The target is the copper resistance protein CopZ from Rhizobium.

Target sequence: MASLLSACEKAETIVPPPLELTSDAVDHFCGMNVLEHAGPKGQVILKNGGKPVWFSSSRDAVAFTRLPEEPKDIAAIYVSDMSHATSWEAPGSQNWVEADRAFFVVGSKVHGGMGAPETVPFSVRADAEEFAKKNGGRVSILGEIKDQDVLGTSTSAPASTEIESNG

Starting minibinder sequence: SEEELRRRARDIRARFLRALAAGDKAARKEILKEFEPLVGTSPTAYLLIRIVEAVDAGKKEATEAHLRRVIEGILN

The two are predicted to dock like this:
Amino acid sequence: MASLLSACEKAETIVPPPLELTSDAVDHFCGMNVLEHAGPKGQVILKNGGKPVWFSSSRDAVAFTRLPEEPKDIAAIYVSDMSHATSWEAPGSQNWVEADRAFFVVGSKVHGGMGAPETVPFSVRADAEEFAKKNGGRVSILGEIKDQDVLGTSTSAPASTEIESNG
Amino acid sequence: SEEELRRRARDIRARFLRALAAGDKAARKEILKEFEPLVGTSPTAYLLIRIVEAVDAGKKEATEAHLRRVIEGILN
């Protein structure tokens, strides 16, 4: 019942491993088959067990964790590791990185599954920086991604104009 | 109140669906501004945003799939 935490505080983080993405996976939000879409994917594992919650895009996985009426008892969040993906079209069914360890490119021009403006995840910061140079956006870690970045529309400029640089 | 939010969501959804059917991008943008207070308040509000994004990306099947989920959420 009582636990002594003085010696083991930093040693115990139990994170369930990711599952392989198979043809049985359907997207939580729209119900379409996850494998039928290009771009990075998402997998959320809940503490109460069961099958993962699957997403056709990394952006949708992050959004899921930010929405008030979705489950909050999350044990792990995995996103496709685009540092090690064969291609945009083939991110890899077993190629996952913990979202807490990923570098995301937010606000780029790239669209992922189901046309989502993507928050493109990488295990290596330099890869994220290179992607951002090529496609726009900025490199962020999960805690720096604002709710507006994933729950709102992807307009970065005022509605009337694009005359501002680097919007 | 929850009843007021539900009524607003139904009104916004109906107007958005009409703008979508008409291909009226300006109307969709104006309706999106009405979504801003609702963004982050429910999965239904998020689905409406994703519908707009799927339309803008030319993803017809994704648009219909998200729309079906919005309709189901209202009926449930």

All structures and effects on binding described here are computational predictions, not measurements.

## Variant 1: E53->R

Binder E53, in helix 3, forms a salt bridge with target R59 and rests against target P117. In short, E53->R is predicted to bind far worse than the starting design, which remains the incumbent. The variant cannot be placed reliably on the target. The likely cause is charge reversal, which turns an attraction to target R59 into a repulsion.

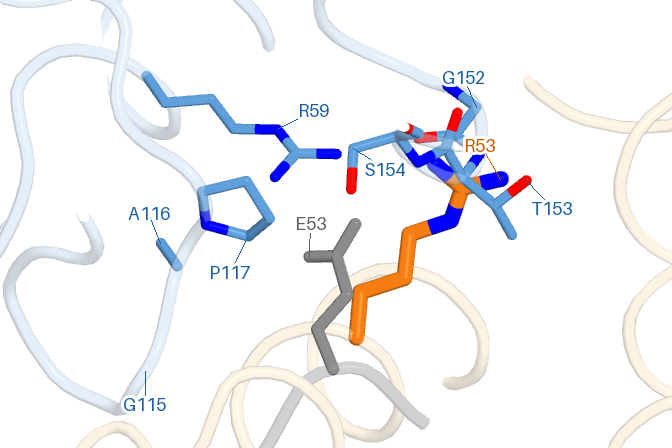
E53->R is overlaid on the incumbent's pose, with the old side chain in gray, the new one in orange and target residues, including R59 and P117, in blue. Each close-up shows one of several predicted models, with close polar atoms joined by dashes; a bond that most other predictions lack is treated as absent in the text.

## Variant 2: E61->P

Binder E61, in helix 4, only grazes target M32. Modelled in the complex, the E61->P variant appears to be a weaker binder and is dropped. The proline makes no consistent target contact. Further along the helix, binder A65 loses target M32, while binder R69 loses both its contact with target C30 and its hydrogen bond to the backbone of target H28. Proline lacks a backbone NH and probably distorts the helix that presents these residues.

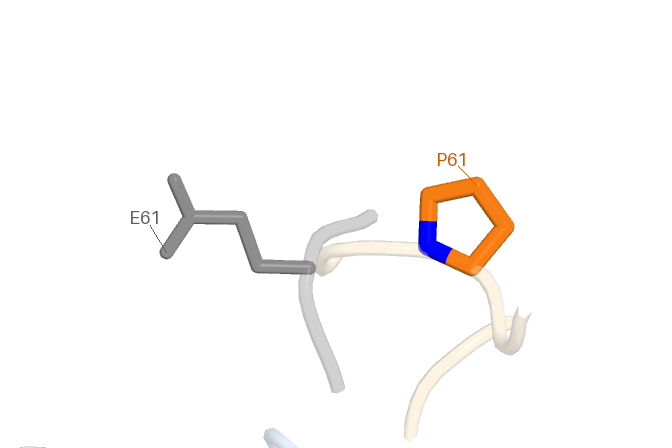
E61->P is shown with the incumbent overlaid on the new pose and no target residue near enough to draw.

## Variant 3: R50->I

Binder R50, in helix 3, lies near the like charge of target R59 but forms a salt bridge with target D60. It also hydrogen-bonds to the target backbone at G113 and M114 and touches A116. Introducing R50->I lowers the predicted affinity, so arginine stays. The isoleucine reaches only target F29, and the pose moves: binder E53 gains target A116, and binder H66 loses target M114. Hydrophobic contact apparently does not make up for the lost polar network.

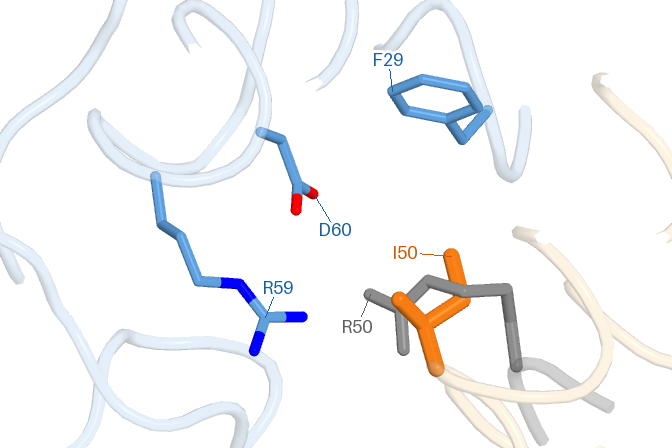
R50->I is shown near target F29, R59 and D60, with the incumbent overlaid on the new pose.

## Variant 4: A57->E

Binder A57, in helix 3, makes glancing contact with target G115. The computed verdict on A57->E is strongly destabilizing for binding, and the incumbent stands. No dependable pose emerges. A plausible reading is that the target loop around G115 leaves little room for a longer side chain and offers its charge no partner.

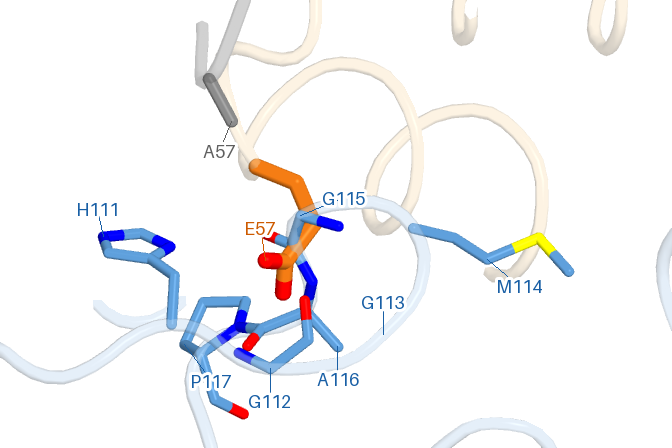
A57->E is overlaid on the incumbent's pose beside target residues H111 to P117.

## Variant 5: Y46->R

Binder Y46, in helix 3, nestles among target F29, R59, D60, A63, L67 and L151, and hydrogen-bonds to R59 and D60. Y46->R is judged highly detrimental to predicted binding and is discarded. The prediction does not settle on a binding mode. Tyrosine seems to suit this mixed pocket by combining a ring with a hydroxyl, whereas arginine removes the ring and would bring a positive charge close to target R59.

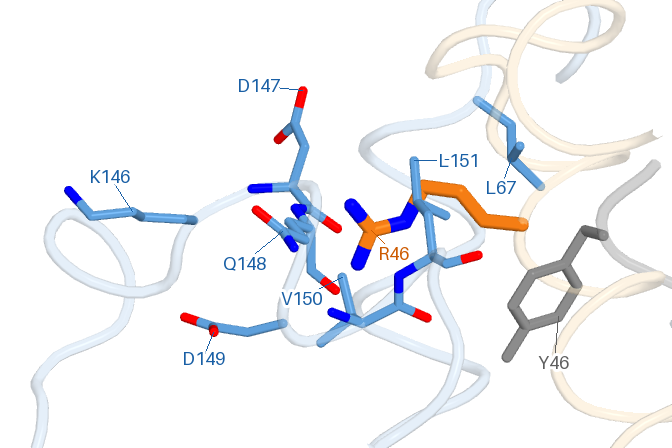
Y46->R is overlaid on the incumbent's pose, with target L67 and K146 to L151 drawn.

## Variant 6: H66->F

Binder H66, in helix 4, lies against target C30 and M114. The predicted consequence of H66->F for complex formation is a gain, and this variant becomes the incumbent. Phenylalanine keeps those contacts and adds target F29. The pose adjusts, with binder R50 replacing binder Y46 in close packing against target D60. A larger, nonpolar ring probably matches this patch of aromatic and sulfur-containing side chains better than histidine does.

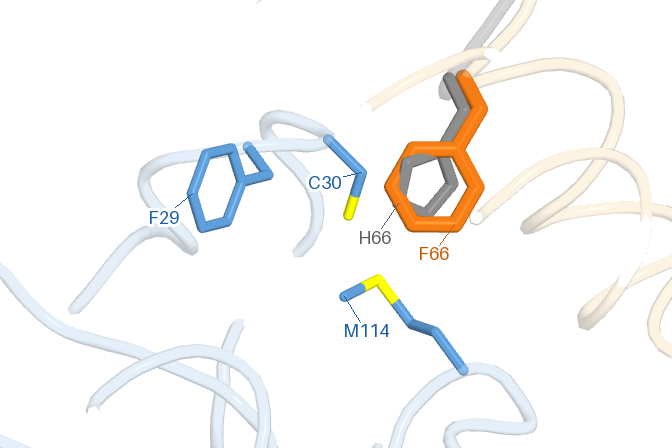
H66->F is shown with target F29, C30 and M114.

## Variant 7: A62->E

Binder A62, in helix 4, touches target M114. In brief, A62->E is predicted to leave binding about the same, and it is not carried forward. The glutamate retains target M114 and extends to target M32 and H37. Any benefit from the extra contact may be offset by the cost of placing a charge between methionines.

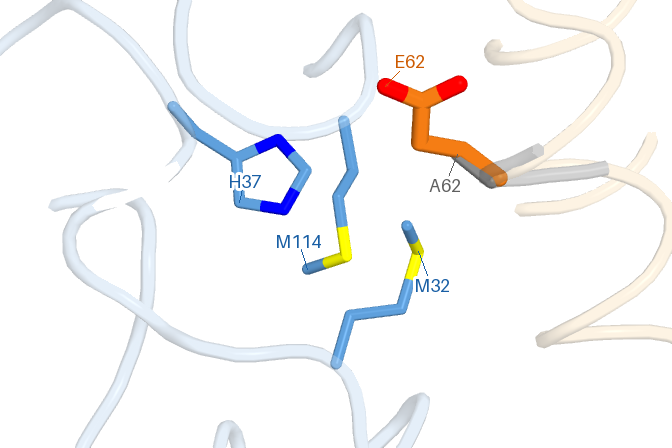
A62->E is shown with target M32, H37 and M114.

## Variant 8: I49->L

In the incumbent, I49 of helix 3 sits against target L151 and G152. The modelled I49->L variant appears to bind more weakly, so isoleucine is retained. Leucine meets the same target residues, so the contacts do not explain the loss. Its different branching may simply fit less snugly.

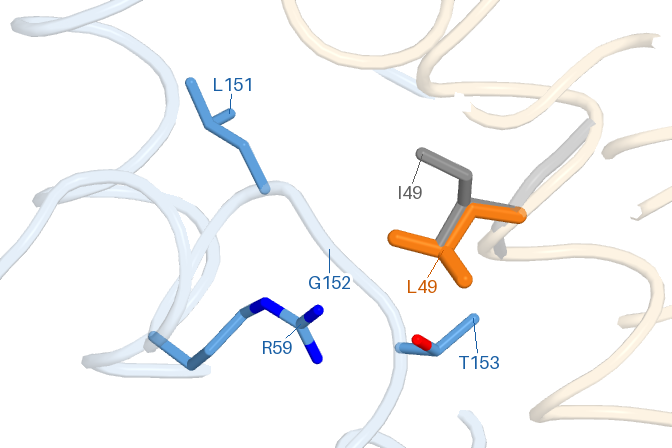
I49->L is shown with target R59, L151, G152 and T153.

## Variant 9: F66->V

Binder F66 spans target F29, C30 and M114 from helix 4. Introducing F66->V decreases the predicted affinity, and phenylalanine stays. Valine reaches only target C30. In the altered pose, binder R50 loses its packing against target D60 and trades its hydrogen bond to the target M114 backbone for simple contact. Taken with the histidine result, this suggests that the position needs reach as well as hydrophobicity.

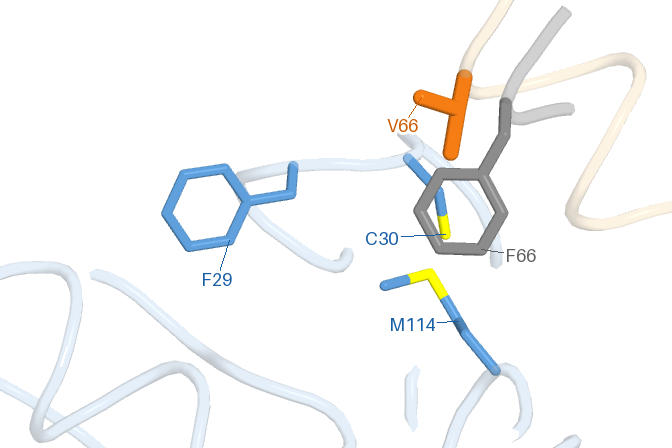
F66->V is shown with target F29, C30 and M114.

## Variant 10: R50->Y

Binder R50 still ties helix 3 to target D60, A116 and the backbone of G113 and M114. For R50->Y, the computed verdict is severely destabilizing for binding, and the incumbent is kept. The complex has no trustworthy arrangement. Tyrosine, like isoleucine, cannot form the salt bridge, and its rigid ring may also be harder to accommodate.

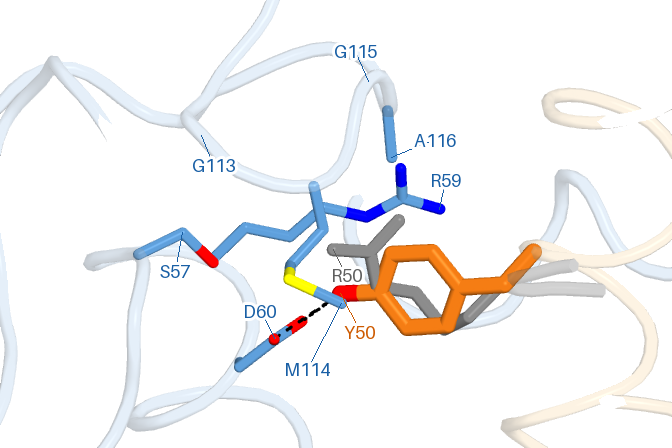
R50->Y is shown with target S57, R59, D60 and G113 to A116.

## Variant 11: A54->E

Binder A54, in helix 3, just brushes target M114. A54->E is rated very detrimental to predicted binding and is set aside. With no reliable pose, new contacts cannot be assigned. Glutamate may crowd the target around M114 and bring a like charge toward target D60.

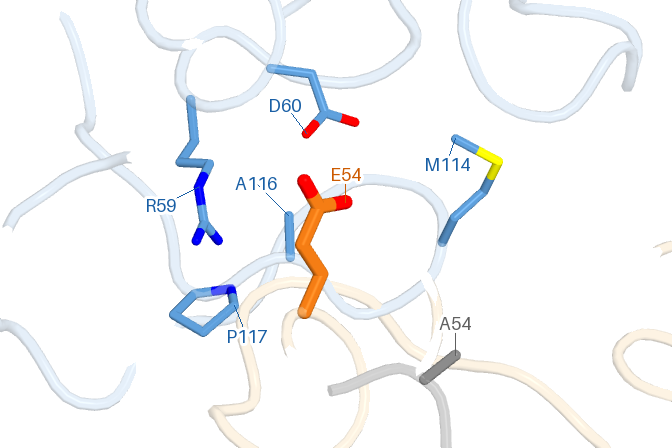
A54->E is overlaid on the incumbent's pose near target R59, D60, M114, A116 and P117.

## Variant 12: K59->F

Binder K59, in the loop between helices 3 and 4, has only marginal contact with target M114 and G115. K59->F brings a predicted loss in complex formation, so lysine remains. The phenylalanine does lie against both residues, and binder A57 picks up target H111. These added contacts do not account for the decline, and they show that more contact need not improve a prediction.

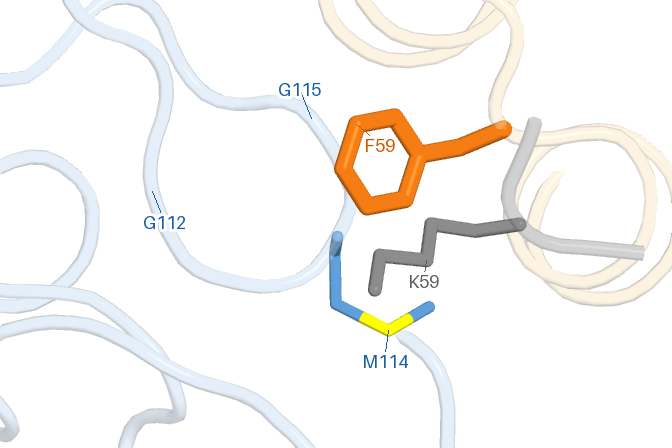
K59->F is shown with target G112, M114 and G115.

## Variant 13: A65->D

Binder A65, in helix 4, rests on target C30 and M32. Put briefly, A65->D is expected to bind far worse, and it is dropped. The variant finds no well-defined position on the target. Pressing a short, charged side chain against this nonpolar patch would probably strip away its water without supplying a partner.

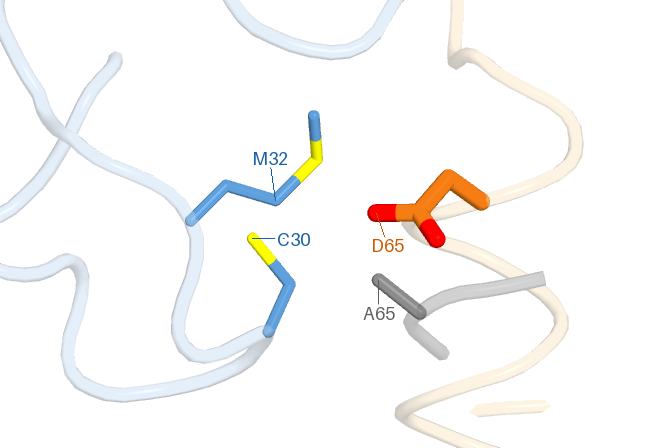
A65->D is overlaid on the incumbent's pose beside target C30 and M32.

## Variant 14: R28->Q

Binder R28, in helix 2, has no persistent contact with the target. Modelled in the complex, the R28->Q variant appears to be a stronger binder and becomes the incumbent, now carrying H66->F + R28->Q. Glutamine also makes no lasting target contact, and binder A57 loses its touch on target G115. The contacts leave the gain unexplained, although an indirect effect of removing a positive charge is possible.

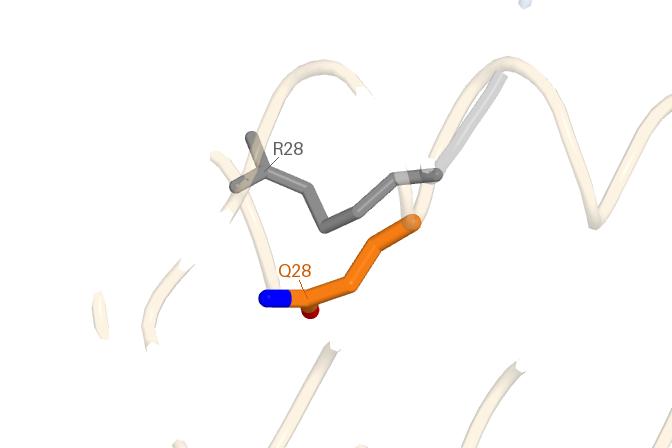
R28->Q is shown with no target residue near enough to draw.

## Variant 15: A62->E

Binder A62 still touches target M114 from helix 4, and the glutamate mutation is now made with Q28 present. Introducing A62->E here sharply decreases the predicted affinity, so alanine stays. Glutamate again meets target M32, H37 and M114, and binder V39 gains target L151. These contacts do not explain why a previously neutral mutation is now costly. Tolerance in one background evidently need not carry over to another.

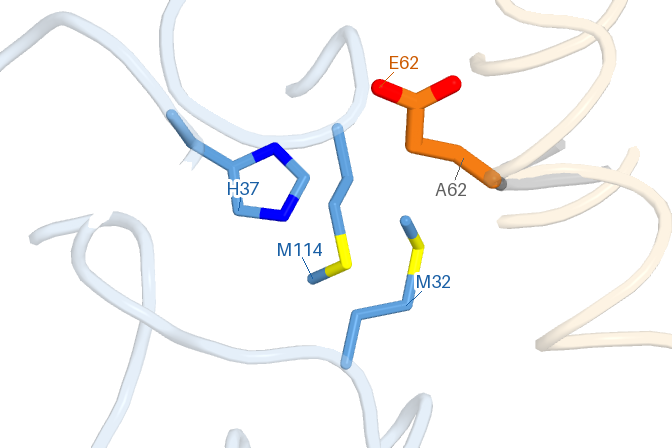
A62->E in the Q28 background is shown with target M32, H37 and M114.

## Variant 16: P43->R

Binder P43, near the start of helix 3, touches target E69. The computed verdict on P43->R is stabilizing for binding, and the mutation joins the incumbent. Arginine lies along target E69 and E70, forming a salt bridge with E70 and a backbone hydrogen bond to E69. Nearby, binder T41 gains contact with target E69, while binder S42 meets target P68 and makes its own backbone hydrogen bond to E69. The positive charge probably complements this acidic loop, and replacing proline also frees a backbone NH. The variant does not separate these effects.

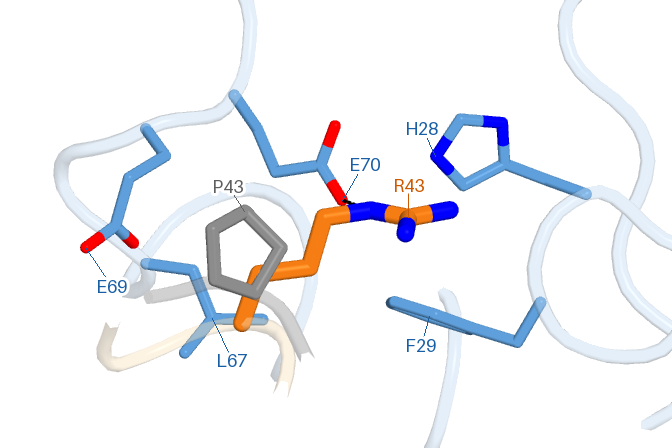
P43->R is shown with target H28, F29, L67, E69 and E70.

## Variant 17: E61->L

Binder E61, in helix 4, remains in faint contact with target M32. E61->L is judged inconsequential for predicted binding and is not adopted. Leucine likewise only skims M32. The glutamate's charge thus seems dispensable, which supports a backbone explanation for the earlier loss with proline.

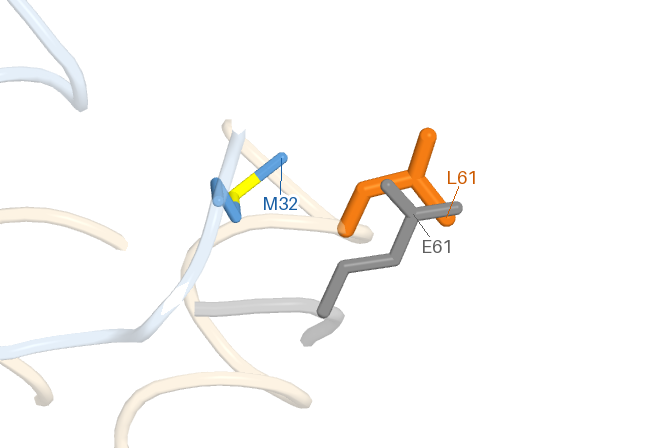
E61->L is shown with target M32.

## Variant 18: A65->M

Binder A65 still faces target C30 and M32 from helix 4. A65->M makes essentially no predicted difference to complex formation, so the incumbent stands. Methionine keeps those contacts and adds target G31, while binder K59 and E61 settle against target M114 and M32, respectively. Since a larger nonpolar residue is tolerated, the penalty for aspartate more likely reflects charge than size.

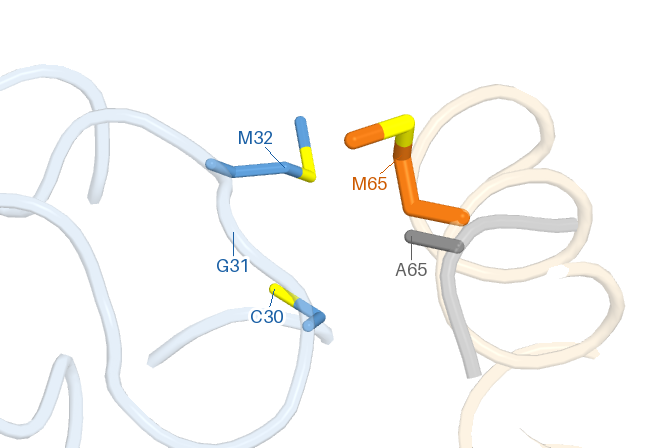
A65->M is shown with target C30, G31 and M32.

## Final design and target preferences

The best design overall carries R28->Q + P43->R + H66->F. It is predicted to bind far better than the starting design, and its interface is modelled with confidence.

Final sequence: SEEELRRRARDIRARFLRALAAGDKAAQKEILKEFEPLVGTSRTAYLLIRIVEAVDAGKKEATEAFLRRVIEGILN

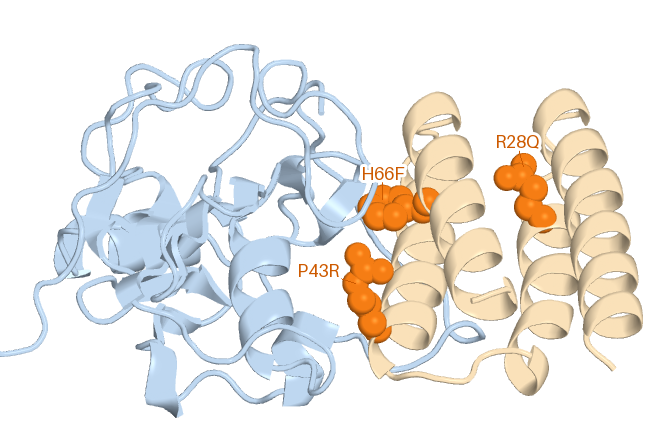
The whole final complex is shown with the target in pale blue, the binder in pale orange and the side chains that differ from the start as orange spheres.

The predictions favor an interface built on binder helix 3. Tyrosine at position 46 fills the pocket lined by target F29, A63, L67 and L151, while arginine at 50 and glutamate at 53 pair with target D60 and R59, respectively. Isoleucine is preferred to leucine at binder position 49, and arginine to proline at 43, opposite target E69 and E70.

On helix 4, the predictions favor nonpolar side chains against target F29, C30, M32 and M114: phenylalanine at binder position 66, alanine or methionine at 65, and alanine at 62. Binder R69 hydrogen-bonds to the target backbone here, though no variant tests it. Glutamine is favored at binder position 28 without any steady target contact.

The changes to avoid, by these predictions, are replacing binder Y46, R50 or E53 with side chains that lose their interactions, shrinking F66 to valine, and placing proline at 61 or phenylalanine at 59. Acidic residues are strongly disfavored at binder positions 54, 57 and 65 and are risky at 62, even though the alanines there make only modest contact with the target.